Changing a nanobody at the surface of a bacterial kinase

The target is a serine/threonine-protein kinase from Xanthomonadales, possibly one domain of it: MHGDEPGANDATEFIGDARAADAAGVLEPGMQLGPYLIRSVLGEGGMGRVYLAEQLRPVHREVALKLIREQVASPLARAYFDVERQALAQMQHPAIAQVFDAGTTEQGYPYLAMEVVEGVPVTRFCREQQLGRDARLALFARVCHGVQHAHQKGIIHRDLKPANVLVRRVDGTPMPKIIDFGIAIGGSAGSEG

The starting binder is a nanobody of 121 residues: QVQLVESGGGLVQAGGSLRLSCAASGFTLSKYDTHWYRQAPGKEREWVAAILAEGGKTHYADSVKGRFTISRDNAKNTVYLQMNSLKPEDTAVYYCNVLEPIGAIGIYRYWGQGTQVTVSA

The predicted pose of the binder on its target:
């Protein structure tokens, strides 16, 4: 019965398959992982799935919950995950999607709870808003400051491209957010000579 | 260019039924998960039901399970919410929602305008 999250703090522990969380590290809408109630699958890749989830406590908010399919089973793999997890949790920059929580399930699957970023890709924003050269350069500079911050924290974006920068206006100002900073799971640094 | 239009709300007595519709234009609904949310006066928005893009699997909040049925008609590019055995606590504005994922954690969100459902005692 480890598919149930015994630390969950609501009246509904799950509404779907009783064995889902234990069996595969795959969640469906209506299932719960700790304080996170799953609403949708946002994406799927070789490393795992990302869900839209509702955090139920301490306050309600939407989060992007990344669940890694590869279990952190060995002490060495766990140590690598913990180092990278701590670096990601320390990033705090206006141009970077914030990490709210990171950990592993009781079954050993790593997860990361992050800001859900709403907006349009930067190239679409620039085109639709008809931004002039100076405004585009200012926006690009904000992206560069975010990239620099991540590098200073030891986090390198493996696939930085315009599609991974979302923009919306905040108090009239175009503000970018870089998305898809990921955790590298699988111990690539530890196994190389 | 993308639009979602809800319809079918209204006033109904407890125990009654309503069928809500969410018609989409500008994109193919079956390529994305479609959700219904609701918001009662003085309360936060609450997830109600989902129909998944692949396979059309359906999921429901505990409060509506067994009473509500979500379905999709691909030919009409429309999602429905059949609401049976309605209770006064089902009174809310009901919203259709589709998410377009952008990368791993980004979204572009499409919402309808909402349709009012009122269930009298």
């Amino acid at each position: 019965m480890h598919g149930d999250e015994p630390g969950a703090n609501d009246a509904t522990e799950f509404i779907g398959d009783a064995r889902a969380a234990d069996a595969a590290g795959v969640l469906e809408p209506g299932m719960q992982l700790g304080p996170y109630l799953i609403r949708s699958v946002l994406g799927e890749g070789g490393m795992g799935r990302v869900y839209l989830a509702e955090q139920l406590r301490p306050v309600h908010r939407e989060v992007a919950l990344k669940l890694i399919r590869e279990q952190v089973a060995s002490p060495l793999a766990r140590a690598y995950f913990d180092v990278e997890r701590q670096a990601l949790a320390q990033m705090q920059h206006p141009a970077i999607a914030q990490v709210f929580d990171a950990g592993t399930t009781e079954q050993g699957y790593p997860y990361l709870a992050m800001e859900v970023v709403e907006g349009v890709p930067v190239t679409r924003f620039c085109r639709e808003q008809q931004l002039g050269r100076d405004a585009r350069l200012a926006l690009f500079a904000r992206v560069c400051h975010g990239v620099q911050h991540a590098h200073q924290k030891g986090i390198i974006h493996r696939d930085l491209k315009p599609a991974n920068v979302l923009v919306r206006r905040v108090d009239g100002t175009p503000m970018p957010k870089i998305i898809d900073f990921g955790i590298a799971i699988g111990g690539s640094a530890g196994s190389e000579g | 260019q993308v639009q979602l239009v809800e319809s079918g709300g209204g006033l109904v007595q407890a125990g009654g039924s309503l069928r809500l519709s969410c018609a989409a234009s500008g994109f193919t609904l079956s390529k994305y998960d479609t959700h219904w949310y609701r918001q009662a006066p003085g309360k936060e928005r609450e997830w109600v039901a989902a129909i998944l893009a692949e396979g059309g699997k359906t999921h429901y909040a505990d409060s509506v399970k067994g009473r509500f049925t979500i379905s999709r008609d691909n030919a009409k590019n429309t999602v429905y919410l059949q609401m049976n055995s309605l209770k006064p606590e089902d009174t809310a504005v009901y919203y259709c929602n589709v998410l377009e994922p952008i990368g791993a954690i980004g979204i572009y969100r499409y919402w309808g305008q909402g349709t009012q459902v009122t269930v009298s005692a």

The site spans the target's strands around S40, L42, L52, A64 and M114, the loop from V116 to P121, and a patch near E28 and P29. The binder's CDR3 loop lays P101, I102, I105 and I107 against largely hydrophobic surface, and its R109 pairs with the target's E62 and E118. Residues from CDR1, CDR2 and the framework meet the target between E28 and S40.

Both chains are numbered sequentially, without an antibody numbering scheme. All structures here are computed, and every verdict on binding is a prediction rather than a measurement. Each mutant is made from the working design, the best so far, and compared with it. Changes are always in the binder.

The first mutant, P101→I, is expected to be a much weaker binder than the starting design. P101 rests on the target's L42, while the mutant cannot be placed on the target with confidence. Proline restricts the backbone, so its removal may loosen CDR3 in this sequence. The change is dropped.

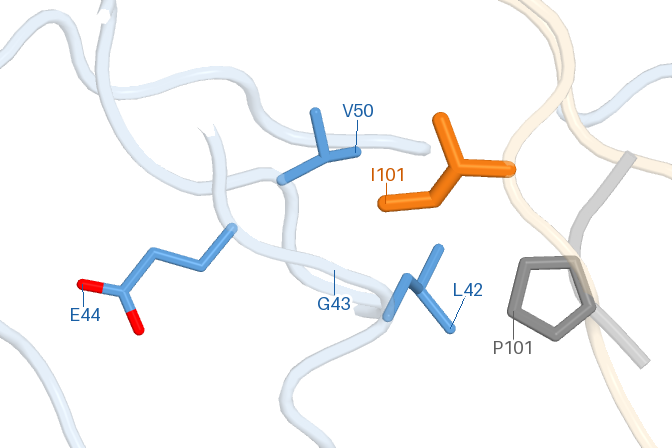
P101→I near the target's L42 and V50, with the old side chain gray, the new one orange and target residues blue. Each close-up shows one of several predicted models, with close polar atoms joined by dashes; the description keeps to bonds found in a majority of the models.

With D33→Y, I105→S and I107→M, predicted affinity is far lower. D33 hydrogen bonds to the target's S40, I105 packs against its A64, M114 and I179, and I107 against its L42, V116 and E118. No reliable pose emerges. A small polar serine seems poorly suited to the surface around I105, but the three changes cannot be separated.

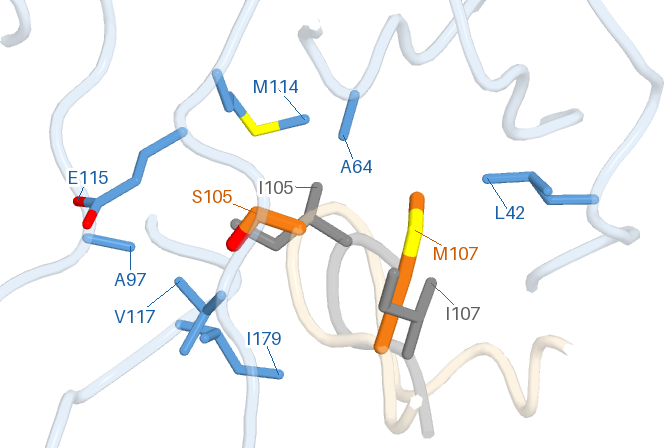
I105→S and I107→M among the target's L42, A64, M114 and V117.

R109→S scores below the working design in predicted binding. Serine has neither the charge nor the length to keep arginine's salt bridges with the target's E62 and E118. The mutant's placement is uncertain, so this sequence may depend on those bridges. R109 stays.

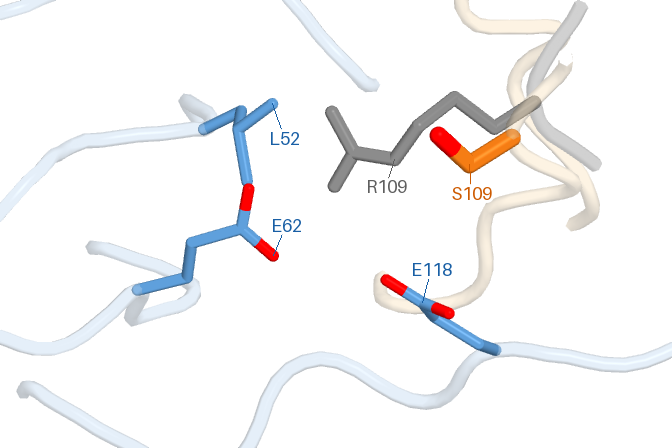
R109→S beside the target's E62 and E118.

The combination D33→L, L52→Y and I107→D is expected to bind much more weakly. Leucine cannot make D33's hydrogen bond, tyrosine adds bulk where the binder's L52 meets the target's P29, and aspartate brings a negative charge toward the target's L42 and E118. Any of these could explain why no dependable complex is found.

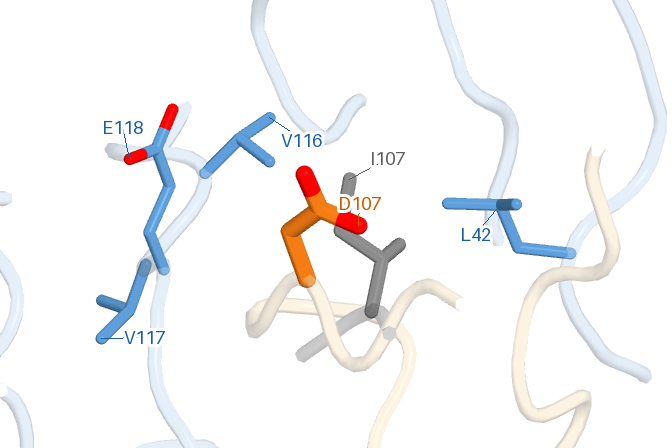
I107→D with the target's L42, V116 and E118.

For G103→N, G106→N and R109→I, predicted affinity is much lower, and the pose is unresolved. Both glycines only graze the target, near its I179, but glycine permits tight turns and takes little room. Asparagines may distort the loop, while isoleucine gives up the salt bridges of R109.

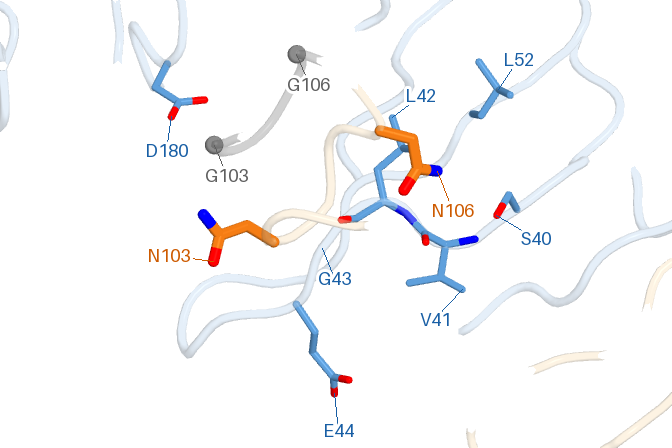
G103→N and G106→N laid onto the working design's pose, with the target's L42, L52 and D180.

A104→D is expected to be a much stronger binder. A104 offers only a backbone hydrogen bond to the target's D180. Aspartate keeps it, adds a hydrogen bond to the backbone of D180, and forms a salt bridge with the target's K66. Pairing with the lysine probably outweighs the like charge of D180 nearby and the lost packing of the binder's H59 on the target's E28. This becomes the working design.

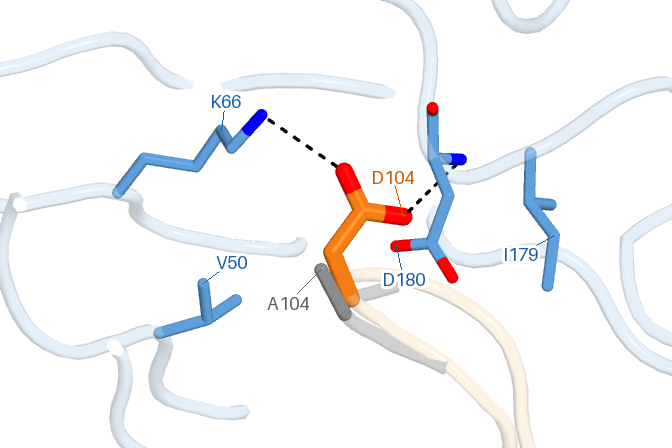
A104→D near the target's K66 and D180.

P101→I, G103→S and Y108→N together score above the working design in predicted binding, and all are carried forward. I101 still rests on the target's L42, S103 makes only glancing contact, and N108 keeps the target's V120 while leaving its G119. In the framework, the binder's E44 gains a hydrogen bond to the target's H60, and W47 gains packing on the target's P29 and G30. However, D104 loses its bridge to K66 and its backbone bond to D180, so the contacts give no simple explanation. P101→I was costly alone in the starting design, which shows that a change's fate depends on the surrounding sequence.

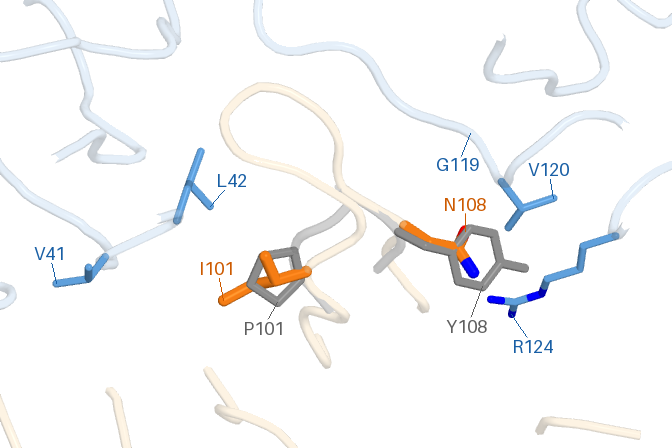
Y108→N and P101→I with the target's L42, G119 and V120.

E54→I leaves predicted affinity about the same. Neither side chain at this CDR2 position keeps steady contact with the target, which fits the indifference to losing a charge. The working design is unchanged.

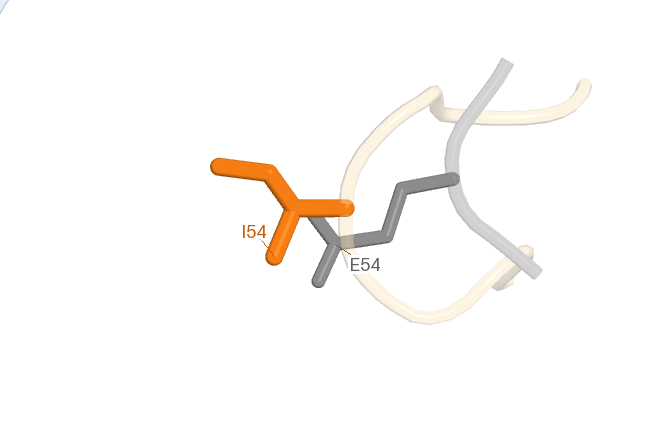
E54→I, with no target residue close enough to draw.

The mutant carrying I102→P, I105→L and I107→V scores far below the working design in predicted binding and has no trustworthy pose. I102 normally covers the target's P121 and L166. I105 and I107 both pack closely and make backbone hydrogen bonds with the target's V117, with I107 also bonding to its G119. All three replacements are nonpolar, suggesting that shape matters as well as hydrophobicity.

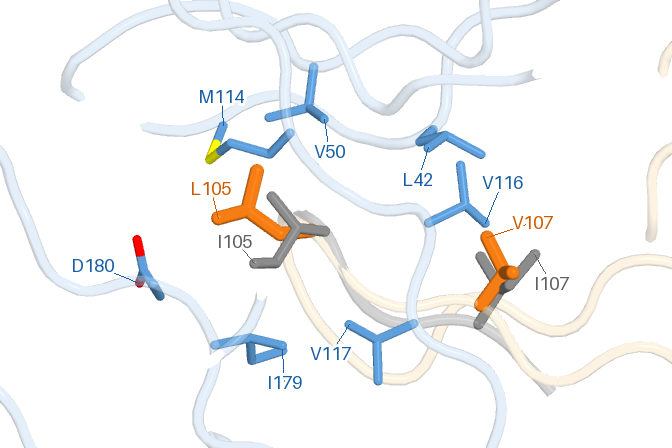
I105→L and I107→V near the target's L42, M114 and V117.

L99→I, G106→Y and I107→V give a much lower predicted affinity. L99 lies against the target's L52, and G106 sits lightly by its V117 and L166. Tyrosine may not fit between the two packed residues at 105 and 107, and valine shortens one of them. With no credible pose, this remains a guess.

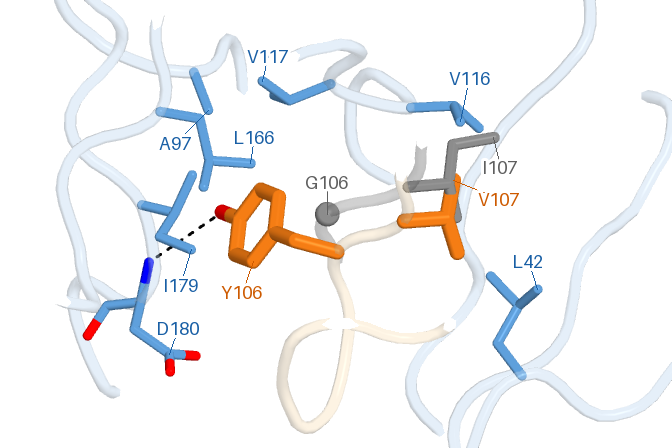
I107→V and G106→Y with the target's V116, V117 and L166.

I105→P is expected to be a far weaker binder. Proline retains a backbone hydrogen bond with the target's V117 and packing on its I179, but no longer packs on A64, M114 or V117. This single change suggests that backbone pairing is not enough, and that the side chain must fill the hydrophobic space as isoleucine does. Proline's rigidity may add to the cost.

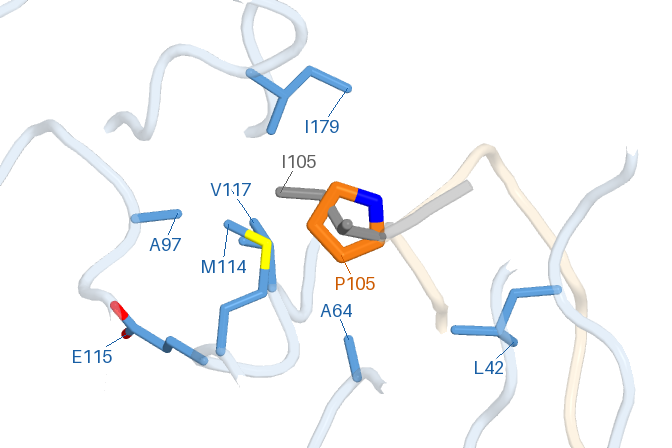
I105→P among the target's A64, M114, V117 and I179.

With L99→I, I101→K and I102→A, the mutant scores far below the working design in predicted binding. K101 keeps the target's L42 and adds a hydrogen bond to the backbone of its V41. But I99 only brushes the target's L42 and L52, and A102 loses its L166 and scarcely reaches its P121. The binder's E44 and W47 also lose their contacts. A new hydrogen bond and extra packing by R109 apparently cannot repay these losses.

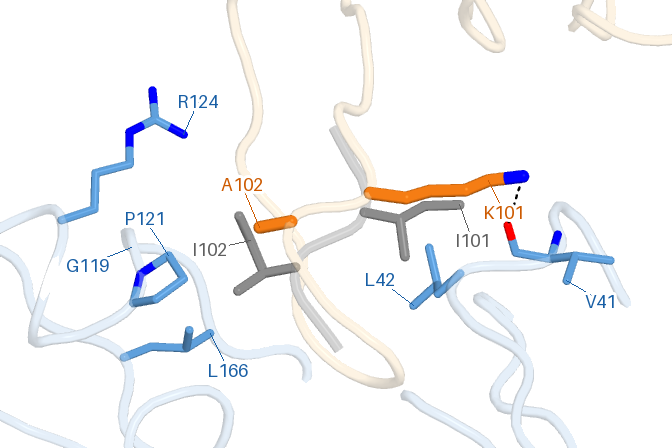
I101→K and I102→A with the target's V41, L42, P121 and L166.

Predicted affinity for K57→Y, N108→F and R109→K is far lower. F108 packs on the target's G119 and V120, and K109 preserves the bridges to its E62 and E118. Y57, however, gives up the salt bridge with the target's E28 and finds no steady partner. The binder shifts, and its E44 and W47 contacts go too. Losing this hold outside CDR3 is a plausible cause, though it is not tested alone.

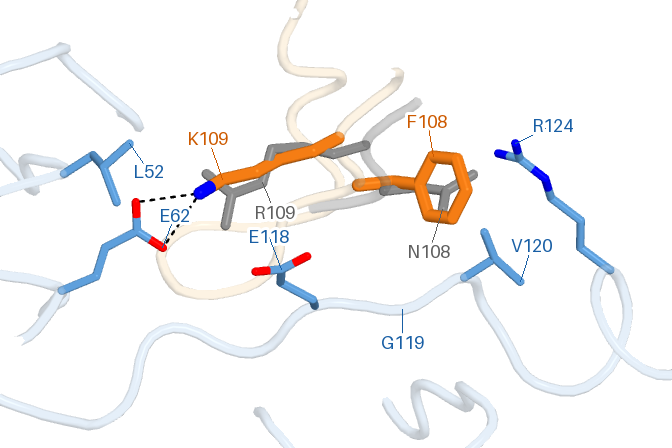
R109→K and N108→F beside the target's E62, E118 and V120.

K31→D, E54→I and R109→S yield what is expected to be a stronger binder, which becomes the working design. Positions 31 and 54 have no steady target contact before or after. S109 trades the salt bridges for side-chain and backbone hydrogen bonds to the target's E118. Since R109→S alone hurt the starting design, arginine seems dispensable only in some sequences. The contacts do not reveal which change brings the gain.

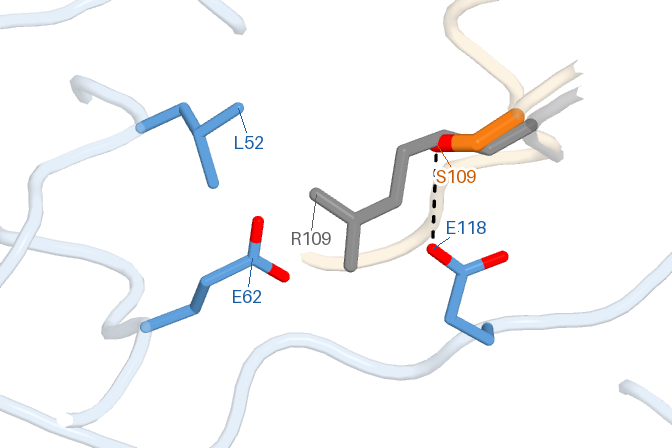
R109→S with the target's L52, E62 and E118.

L99→P, E100→R and I107→Q score far below the working design in predicted binding. The binder's E100 forms a salt bridge with the target's R124, so arginine would set like charges together. Proline and glutamine also replace two residues that pack on the target's L52. The mutant cannot be positioned reliably, and the blame cannot be divided.

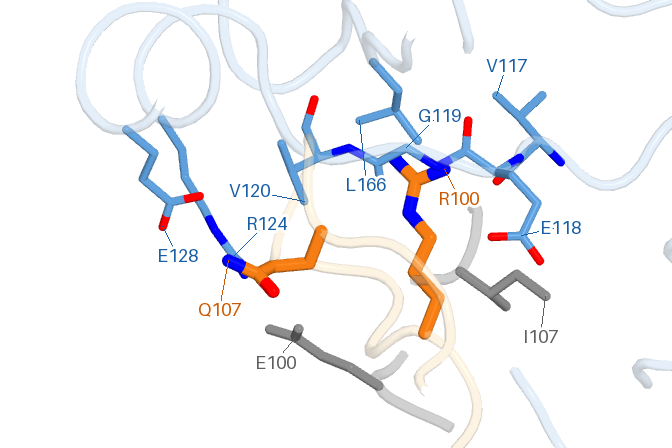
I107→Q and E100→R laid onto the working design's pose, near the target's V117, E118 and R124.

For E100→L, predicted affinity is much lower, and no convincing pose remains. Leucine removes the negative charge facing the target's R124 without adding a positive one. With nothing else changed, the result suggests that this salt bridge helps hold the binder in place.

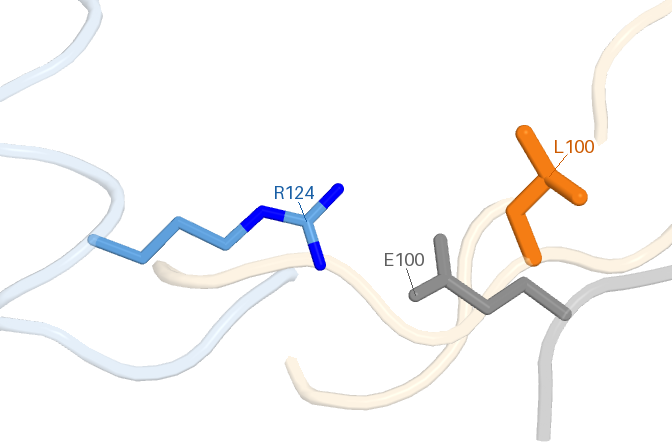
E100→L laid onto the working design's pose, facing the target's R124.

I101→V, I102→L and I107→R are expected to make a much weaker binder. The first two subtly reshape the packing on the target's L42, P121 and L166. The third puts a long, charged side chain where isoleucine meets the target's L42, L52 and V116. That looks the harshest, but the pose is too uncertain to tell.

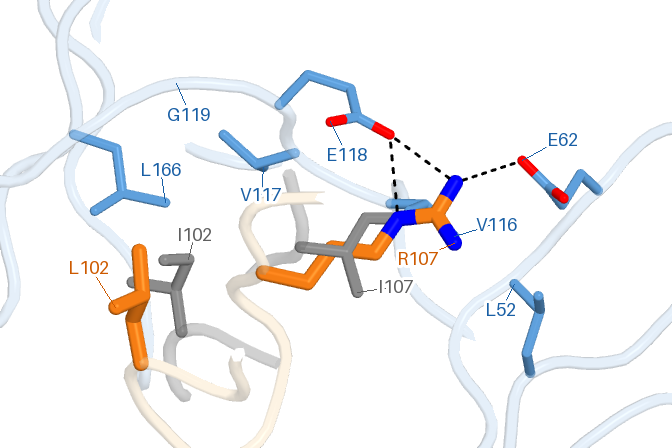
I107→R and I102→L near the target's V116, E118 and L166.

The mutant with I101→Y, D104→V and G106→F has a far lower predicted affinity and no settled pose. In the working design, D104 again bridges to the target's K66 and also packs on its V50. Valine cannot keep that bridge, and two new aromatic rings may crowd the loop. These changes are dropped.

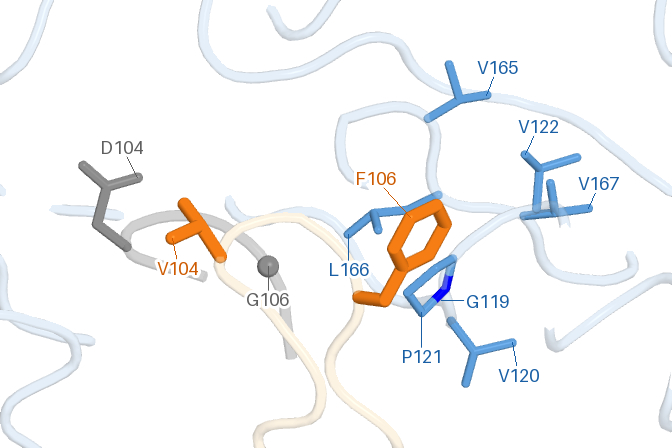
D104→V and G106→F laid onto the working design's pose, with the target's V120, P121 and L166.

The best design overall carries K31→D, E54→I, P101→I, G103→S, A104→D, Y108→N and R109→S. Its modelled interface is confident, and it is expected to be a much stronger binder than the start.

Its sequence is: QVQLVESGGGLVQAGGSLRLSCAASGFTLSDYDTHWYRQAPGKEREWVAAILAIGGKTHYADSVKGRFTISRDNAKNTVYLQMNSLKPEDTAVYYCNVLEIISDIGINSYWGQGTQVTVSA

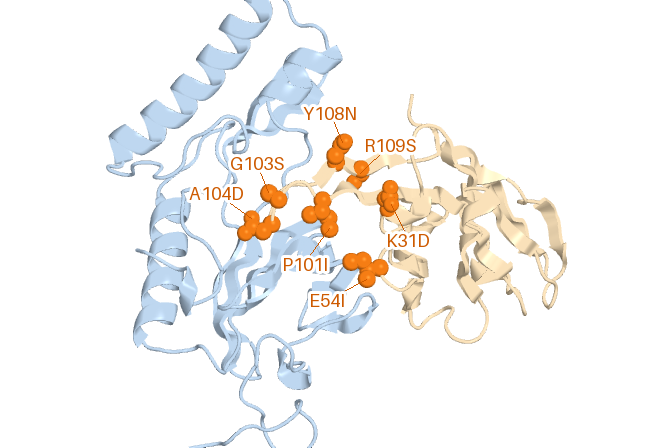
The final complex, with the target pale blue, the binder pale orange and side chains that differ from the start as orange spheres.

For this target, the predictions favor a hydrophobic CDR3 whose backbone pairs with the target's V117 and G119. The binder's I105 fills the space by the target's A64, M114 and I179, and I107 covers its L42, L52 and V116. The binder's L99, I101 and I102 extend that packing. They also favor two acidic residues, D104 facing the target's K66 and E100 facing its R124. Single changes support the choices at 100, 104 and 105, while the case for the others rests on combined changes and contacts.

Outside CDR3, the favored design keeps K57 against the target's E28, W47 and H59 on its P29, and hydrogen bonds from H35 and Y37 to its S40 and R39. Positions 101 and 109 depend on context, with isoleucine and serine accepted only in later sequences. The predictions argue against proline at 105 and losing the charge at 100. Less directly, they argue against shrinking I102, replacing I107 or K57, and putting a bulky side chain in place of G106.